# Editing a nanobody against ribosomal protein bS6

A tryptophan lies exposed on a β-strand of the target, beside a tyrosine and a phenylalanine, with charged residues around the patch. The target is the small ribosomal subunit protein bS6 from a Candidatus Saccharibacteria bacterium, and the binder is a nanobody. Every structure and binding outcome here is computed, not measured.

Target: MRNYEIAVVLHPDLEIDLAATLEKIENIITKNGGKINKKDNWGKRKLAYKINKQDWGIYVFYEVSIDGVKVNKINQTLRITEEVMRYLIVSLENIRYINKPQKKSTTKPKASKEVKETKEGDKE

Starting nanobody: QVQLVESGGALVQPGGSLRLSCAASGFTFPIFFVRWYRQAPGKEREWVAGMSVEGGAISYEDSVKGRFTISRDDARNTVYLQMNSLKPEDTAVYYCNVLSDRSYWGQGTQVTVSS

The two are predicted to dock like this:
Amino acid sequence: MRNYEIAVVLHPDLEIDLAATLEKIENIITKNGGKINKKDNWGKRKLAYKINKQDWGIYVFYEVSIDGVKVNKINQTLRITEEVMRYLIVSLENIRYINKPQKKSTTKPKASKEVKETKEGDKE
Amino acid sequence: QVQLVESGGALVQPGGSLRLSCAASGFTFPIFFVRWYRQAPGKEREWVAGMSVEGGAISYEDSVKGRFTISRDDARNTVYLQMNSLKPEDTAVYYCNVLSDRSYWGQGTQVTVSS
Repeated sequence: MRNYEIAVVLHPDLEIDLAATLEKIENIITKNGGKINKKDNWGKRKLAYKINKQDWGIYVFYEVSIDGVKVNKINQTLRITEEVMRYLIVSLENIRYINKPQKKSTTKPKASKEVKETKEGDKE
Repeated sequence: QVQLVESGGALVQPGGSLRLSCAASGFTFPIFFVRWYRQAPGKEREWVAGMSVEGGAISYEDSVKGRFTISRDDARNTVYLQMNSLKPEDTAVYYCNVLSDRSYWGQGTQVTVSS
């Protein structure tokens, strides 16, 4: 179990039934054995620059504990989740220099979604 | 190496103002979010304000709306928190946070609001 932050930017039209959408996102985390320790909901925010042709976005941040081998599955699932315009999964702990071995992943960004876990290009 | 260095914390009277700075250096990966958190003694760290780099969205926790302003100077790679109308309950260590290839935290700067 390691600590991560997952940020999602959701399509603004989902504000009408945000609870259902957030349940879907949170189930992606929990069905992969993740524990949600904290949630910061910024709500619907006006954008200075458009994302996916939208002038608004809904921003939610989760601090989670997840088995590191399950993170790639969550990443793959969020990437294809239609409600999500952008997402980010990053480590909350600054211990990467101590645990230099590797793990790996392979992703890359796209037009509508953004992935981020760096150790991917290094290994694994 | 990545560094975040906060400054500007001070002792100030209620109703006063402070401007916190967070100087960022050493980032080789894109920065996605910049945020301010605070932690009062015996309490958990809480989110205060944040800004997305893509899209330029800005958000504040309810208790600071209208009093605090987050901003960023890309040329100086520095994030600011302008704090006005300070109250004793704003007393805390304030931390700068950046989401990039990892979550990065500064060392914190102490803000004390007391008469």

Numbering is sequential along each chain, not by an antibody scheme. The tryptophan is target W42, and its companions are Y59 and F61. The nanobody covers them with F33 and R35 from CDR1, framework W47 and several CDR2 residues, while CDR3 lies near target L88 and L92. Each mutant is compared with the parent, the best design up to that point.

## S100A

Binder S100, in CDR3, only grazes target L88 and V90. With alanine there, predicted affinity is neither gained nor lost. A100 is just as peripheral, although the nanobody resettles and its W105 meets target I95. The hydroxyl seems dispensable.

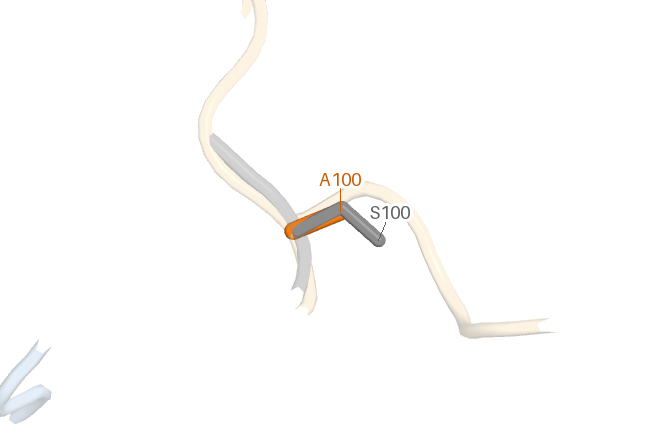
S100A with the old binder overlaid on the new pose, old side chain gray and new orange; target residues, blue in close-ups, are too distant to appear. Dashes in these pictures mark polar contacts in a single prediction; the text goes by what most predictions agree on, which may be fewer bonds.

## G55F + S59W + S103T

In CDR2, G55 makes backbone hydrogen bonds with target A48 and Y49, and S59 rests against target W42 and R45. S103, in CDR3, pairs with the backbone of target S91 and touches L92. Set against the parent, this mutant ranks far lower for predicted binding and has no reliable placement. Two large aromatics probably crowd CDR2, but no single edit can be blamed.

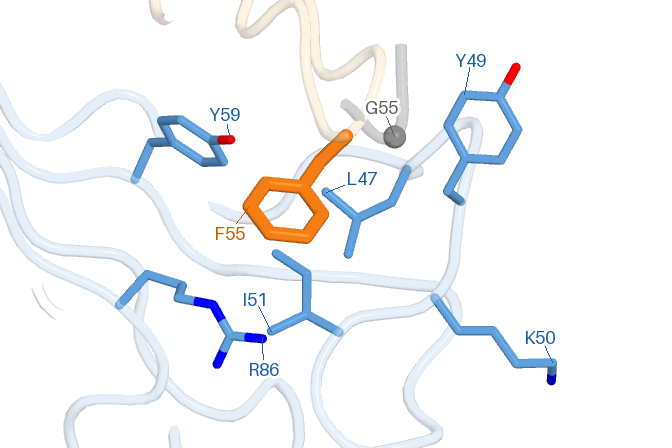
G55F among target L47, Y49, I51, Y59 and R86.

## G55S

This edit adds a small side chain where G55 bonds to the backbone of target A48 and Y49. The computed verdict is a gain, and the mutant becomes the parent.

S55 keeps both backbone partners, nestles against target L47 and I51, and hydrogen-bonds to target Y59. As the nanobody adjusts, S52 gives up its own bond to that tyrosine and A57 leaves target R45. Serine probably fills a small gap without disturbing the backbone pairing.

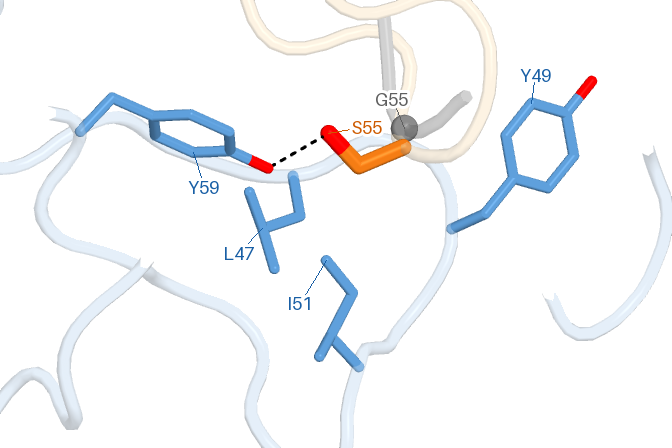
G55S beside target L47, Y49, I51 and Y59.

## S55W

Tryptophan replaces the serine that sits between target L47, I51 and Y59. With this edit, binding should weaken drastically, and no credible complex emerges. A gap that suits serine is presumably much too small for an indole.

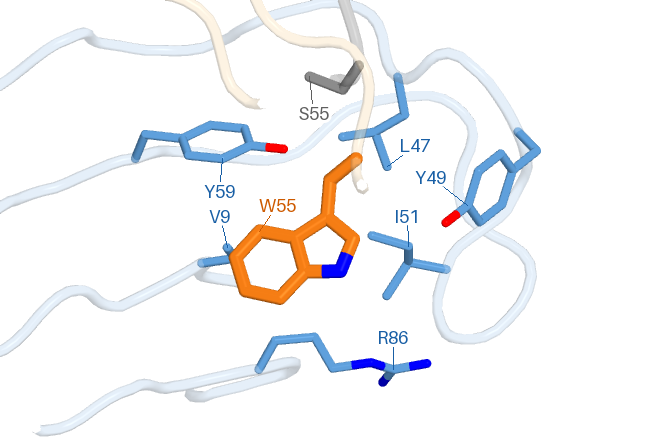
S55W with target L47, Y49, I51, Y59 and R86.

## F29M + P30I + R35T + S103P

Binder F29 has no consistent partner and P30 only brushes target K113. R35 forms a salt bridge with target E5 and lies against W42 and F61, while S103 pairs with target S91. What follows is a severe predicted impairment, with the docking left uncertain. Losing the salt bridge is one plausible cause; another is proline, which has no backbone NH to donate.

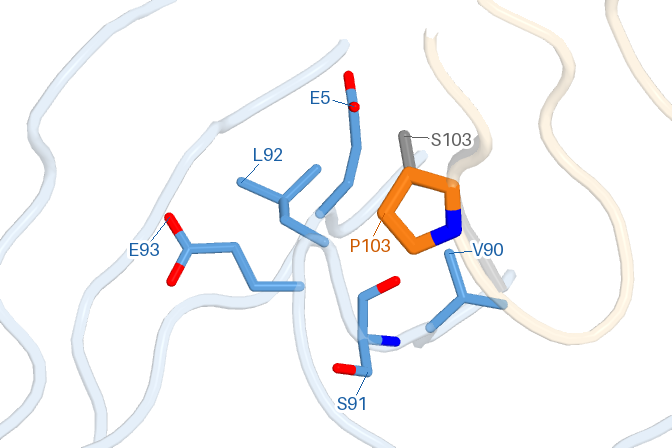
S103P overlaid on the earlier pose, near target V90, S91 and L92.

## R102L

R102, in CDR3, leans on target S91 and I95. With leucine in its place, modelled affinity stays about level.

L102 instead meets target N94 and R96. Binder S103 and W105 form backbone hydrogen bonds with that arginine, and Y104 lies against it. However, binder Y37 loses its hydrogen bond to target D40, and L99 leaves target E5 and F61. The gains and losses appear to cancel, and the parent stays.

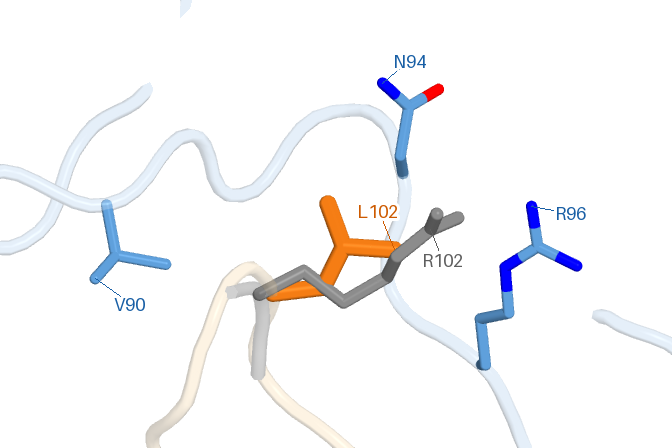
R102L with target V90, N94 and R96, the old binder overlaid on the new pose.

## S100R

Arginine replaces the serine at the fringe of target L88 and V90. This mutant falls far below the parent in predicted binding.

R100 finds no real partner. The nanobody moves, and although L99 reaches target V90, it leaves target F61, and the hydrogen bonds from Y37 to target D40 and S103 to target S91 disappear. Since alanine is tolerated, arginine's bulk or charge may be displacing the loop.

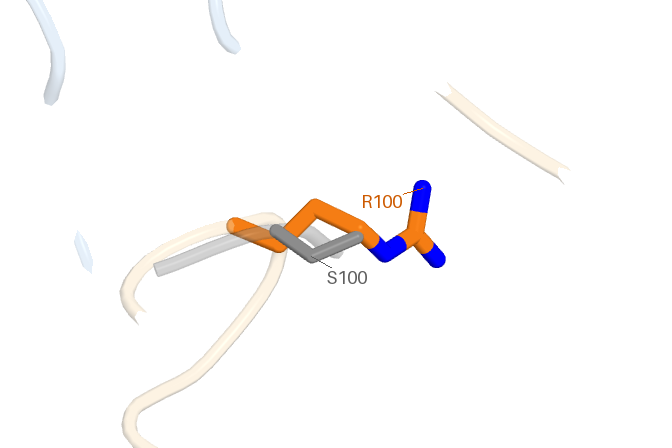
S100R, the old binder overlaid on the new pose, with no target residue near enough to draw.

## F29G + F32L + G56D + S103E

Binder F29 has no steady partner, F32 covers target L88, G56 skims target A48 and Y49, and S103 pairs with target S91. The prediction is a heavy loss, without a trustworthy binding mode. Shrinking CDR1's aromatics or adding two carboxylates could be responsible; the effects cannot be separated.

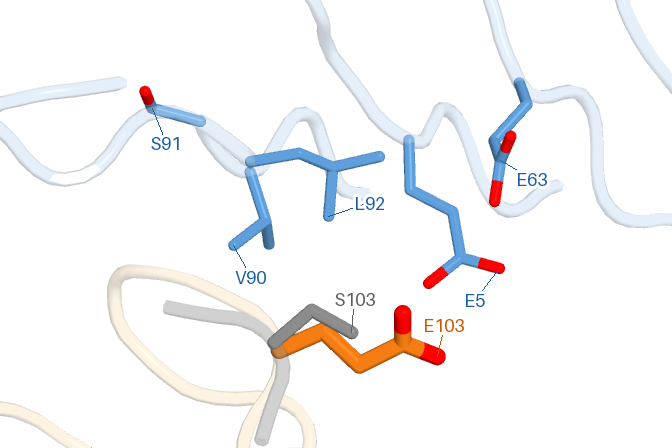
S103E with target E5, E63, V90, S91 and L92.

## F33W

Binder F33 sits at the heart of the site, touching target A7, W42, Y59, F61 and L88. When it becomes tryptophan, the interface is expected to weaken sharply, and the nanobody finds no convincing position. The phenyl ring is probably so closely enclosed that a larger aromatic cannot fit.

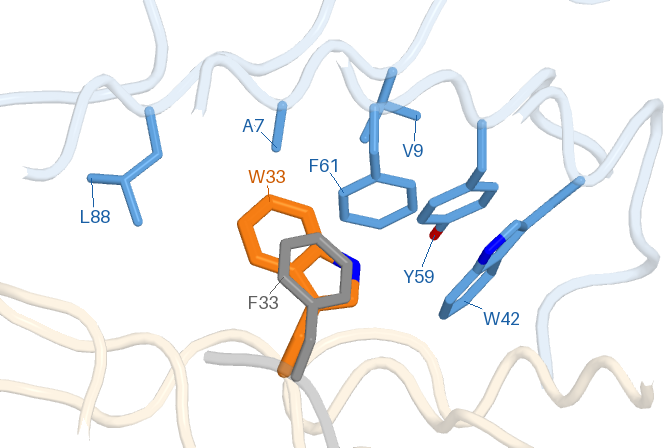
F33W among target A7, W42, Y59, F61 and L88.

## S59L

In this parent, binder S59 hydrogen-bonds to the backbone of target W42 and touches both that residue and R45. Changing it to leucine greatly impairs predicted binding and leaves the complex ill-defined. Leucine cannot replace the hydroxyl's bond and probably needs more room. A hydrophobic neighbor does not always invite a hydrophobic side chain.

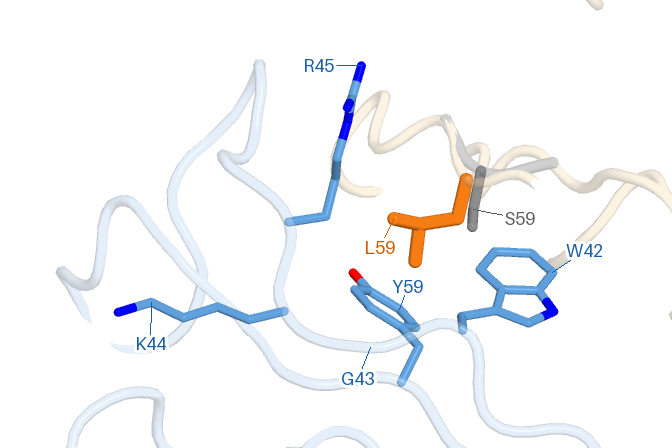
S59L beside target W42, G43, K44, R45 and Y59.

## F29W + A57E + R102I + S103G

Binder F29 is largely free, A57 touches target Y59, R102 touches target S91 and I95, and S103 pairs with S91. Together the edits cost a great deal of predicted affinity, and no dependable arrangement is found. Glutamate may be awkward against the tyrosine ring, or glycine may loosen CDR3, but neither is tested alone.

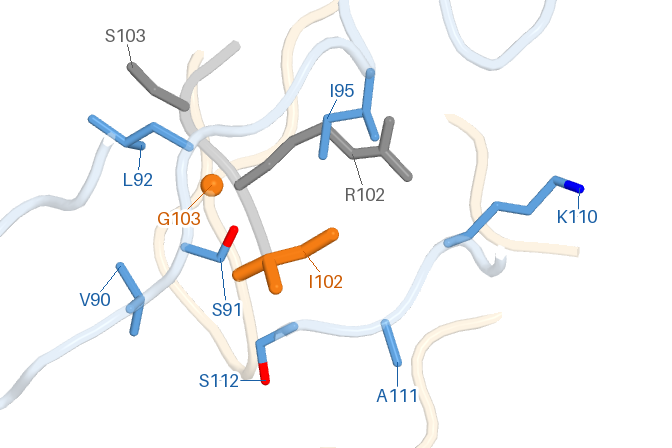
R102I and S103G near target V90, S91, L92 and I95.

## S55E + A57Y + S59Y

These three small CDR2 residues lie close against the target: S55 at the L47–I51 loop, A57 at Y59, and S59 at W42 and R45. Beside the parent, the mutant ranks much lower for computed binding, with its orientation unresolved. Crowding is the likely reason, consistent with S55W and S59L.

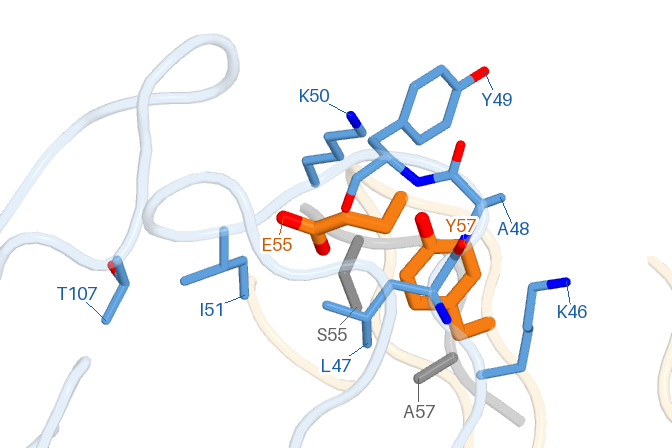
S55E and A57Y overlaid on the earlier pose, by target K46 through I51.

## F32Y + D101E + R102L + S103V

Binder F32 covers target L88, D101 grazes target V90 and V115, R102 meets target S91 and I95, and S103 touches target L92 while pairing with S91. The verdict is a predicted gain, and all four edits pass into the new parent.

Y32 stays on target L88, E101 reaches V115, and L102 lies against R96. V103 keeps target L92 but now pairs with the backbone of R96. Binder L4, L99 and Y104 pick up target I98, V90 and R96, respectively. In exchange, F33 leaves target L88, R35 leaves target W42, and Y37 loses its bond to target D40.

Valine favors an extended backbone and suits a leucine neighbor, so it may steady this pairing. Still, no edit can take the credit, and R102L alone brings a similar pairing with no predicted benefit.

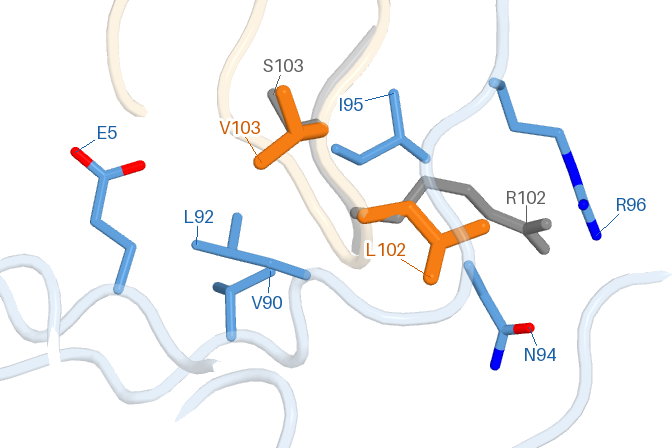
R102L and S103V with target L92, N94, I95 and R96, the old binder overlaid on the new pose.

## P30N + G56L + Y104Q

Binder P30 has no regular contact, G56 skims target A48 and Y49, and Y104 lies against target R96 and I98. With these edits, binding should weaken greatly; the model cannot place the nanobody with confidence. Glutamine gives up a broad aromatic surface, and leucine may strain the CDR2 turn. Either could contribute.

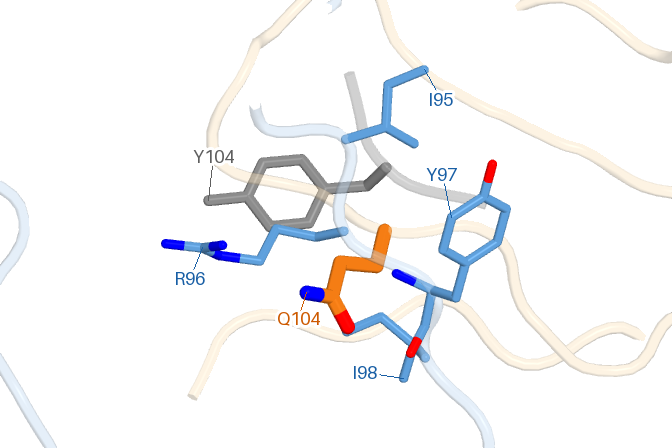
Y104Q overlaid on the earlier pose, with target I95, R96, Y97 and I98.

## F33L + L99D + V103L + Y104K

Binder F33 touches target W42, Y59 and F61, L99 covers target L88 and V90, V103 meets target L92 and R96, and Y104 meets target R96 and I98. The consequence is a steep fall in predicted binding, with no well-defined complex. Aspartate on a hydrophobic patch and lysine beside an arginine both look unfavorable, though all four edits remain suspects.

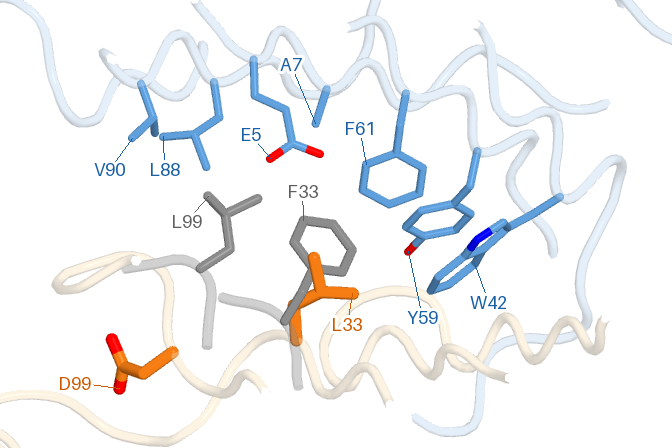
F33L and L99D overlaid on the earlier pose, near target W42, Y59, F61, L88 and V90.

## S52D + S55N + G56R

Binder S52 touches target Y59, S55 bonds to target A48, Y49 and Y59, and G56 sits at the edge of that loop. As a result of these edits, predicted affinity is lost, though less drastically than with S55W.

D52 hydrogen-bonds to target Y59 and R56 touches A48, but N55 retains only the A48 hydrogen bond. Binder E54 also loses target I51 and its salt bridge with R86. New contacts, including binder R35 with target W42, apparently cannot repay the disturbed CDR2.

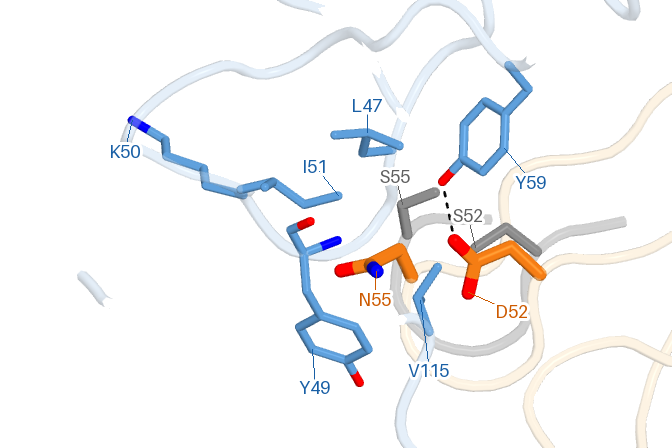
S55N and S52D with target L47, Y49, I51 and Y59.

## F29T + S55A + S100A

Binder F29 and S100 make little contact, whereas S55 touches target L47 and I51 and hydrogen-bonds to Y59. This mutant ranks about equal with the parent for predicted binding and is not carried forward.

A55 keeps the nonpolar contacts and backbone pairing without the bond to target Y59. Binder E54 leaves target I51, and L99 gains target E5. Unless the other edits compensate, small size seems to matter more at position 55 than the hydroxyl does.

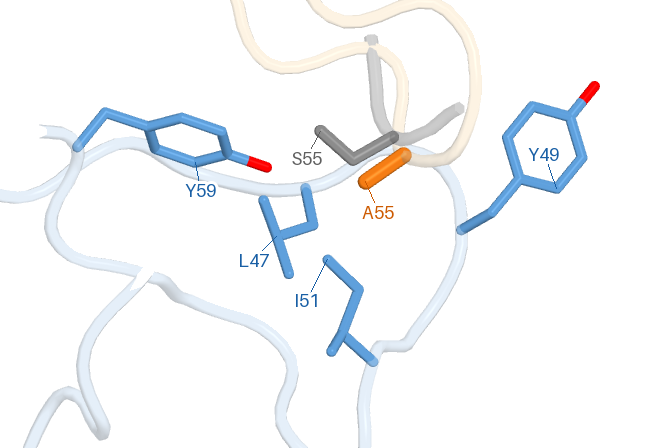
S55A beside target L47, Y49, I51 and Y59.

## F29Y + I58T + L102F

Binder F29 lacks a steady partner, I58 brushes target R45, and L102 rests on target R96. The computed result is a gain, and all three edits are kept.

Y29 just reaches target K108, T58 remains marginal, and F102 touches target T106 as well as R96. An aromatic face suits an arginine, making F102 a plausible contributor, but its effect is not isolated.

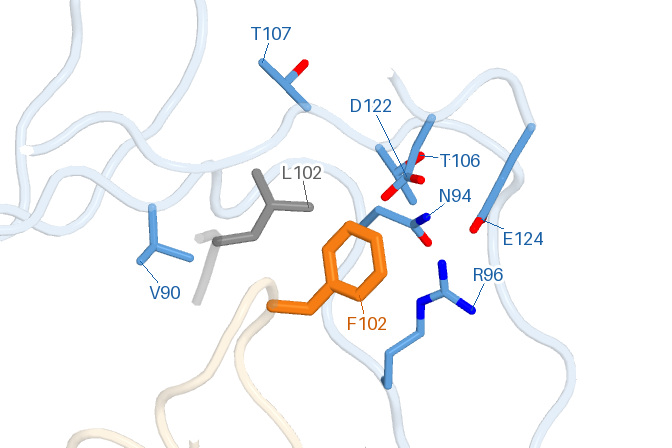
L102F with target V90, N94, R96, T106 and T107.

## The best design

That mutant is the best overall, with a confidently modelled interface and far better predicted binding than the start. It carries F29Y + F32Y + G55S + I58T + D101E + R102F + S103V.

Final nanobody: QVQLVESGGALVQPGGSLRLSCAASGFTYPIYFVRWYRQAPGKEREWVAGMSVESGATSYEDSVKGRFTISRDDARNTVYLQMNSLKPEDTAVYYCNVLSEFVYWGQGTQVTVSS

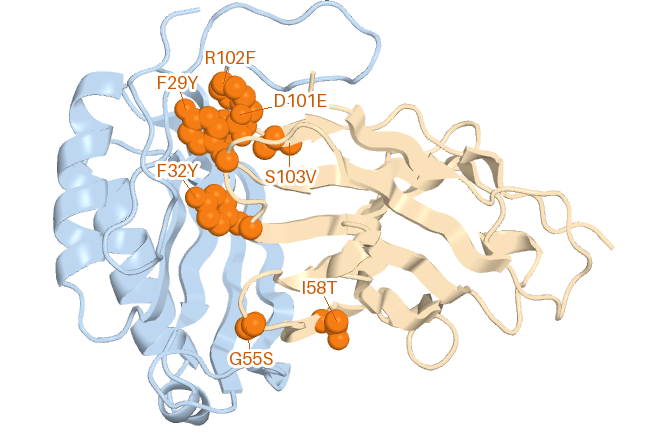
The final complex, target pale blue and binder pale orange, with side chains that differ from the start as orange spheres.

## What this target wants

The predictions favor a close fit over target W42, Y59 and F61, with phenylalanine at binder position 33, supported by W47. CDR2 does best with small residues: serine or perhaps alanine at 55, where the backbone pairs with target A48 and Y49, and serine at 59. The better designs also retain A57 and G56, along with the salt bridges from R35 to target E5 and E54 to target R86.

In CDR3, the favored design has hydrophobic L99 on target L88 and V90, valine at 103 against target L92 and I95, and aromatics at 102 and 104 around target R96. Binder V103 and W105 pair with the backbone of the target's R96–I98 stretch. These preferences are less certain because they come mostly from combined edits.

The clearest things to avoid, by these predictions, are tryptophan at 33 or 55, leucine at 59, and arginine at 100, even though that position makes almost no contact.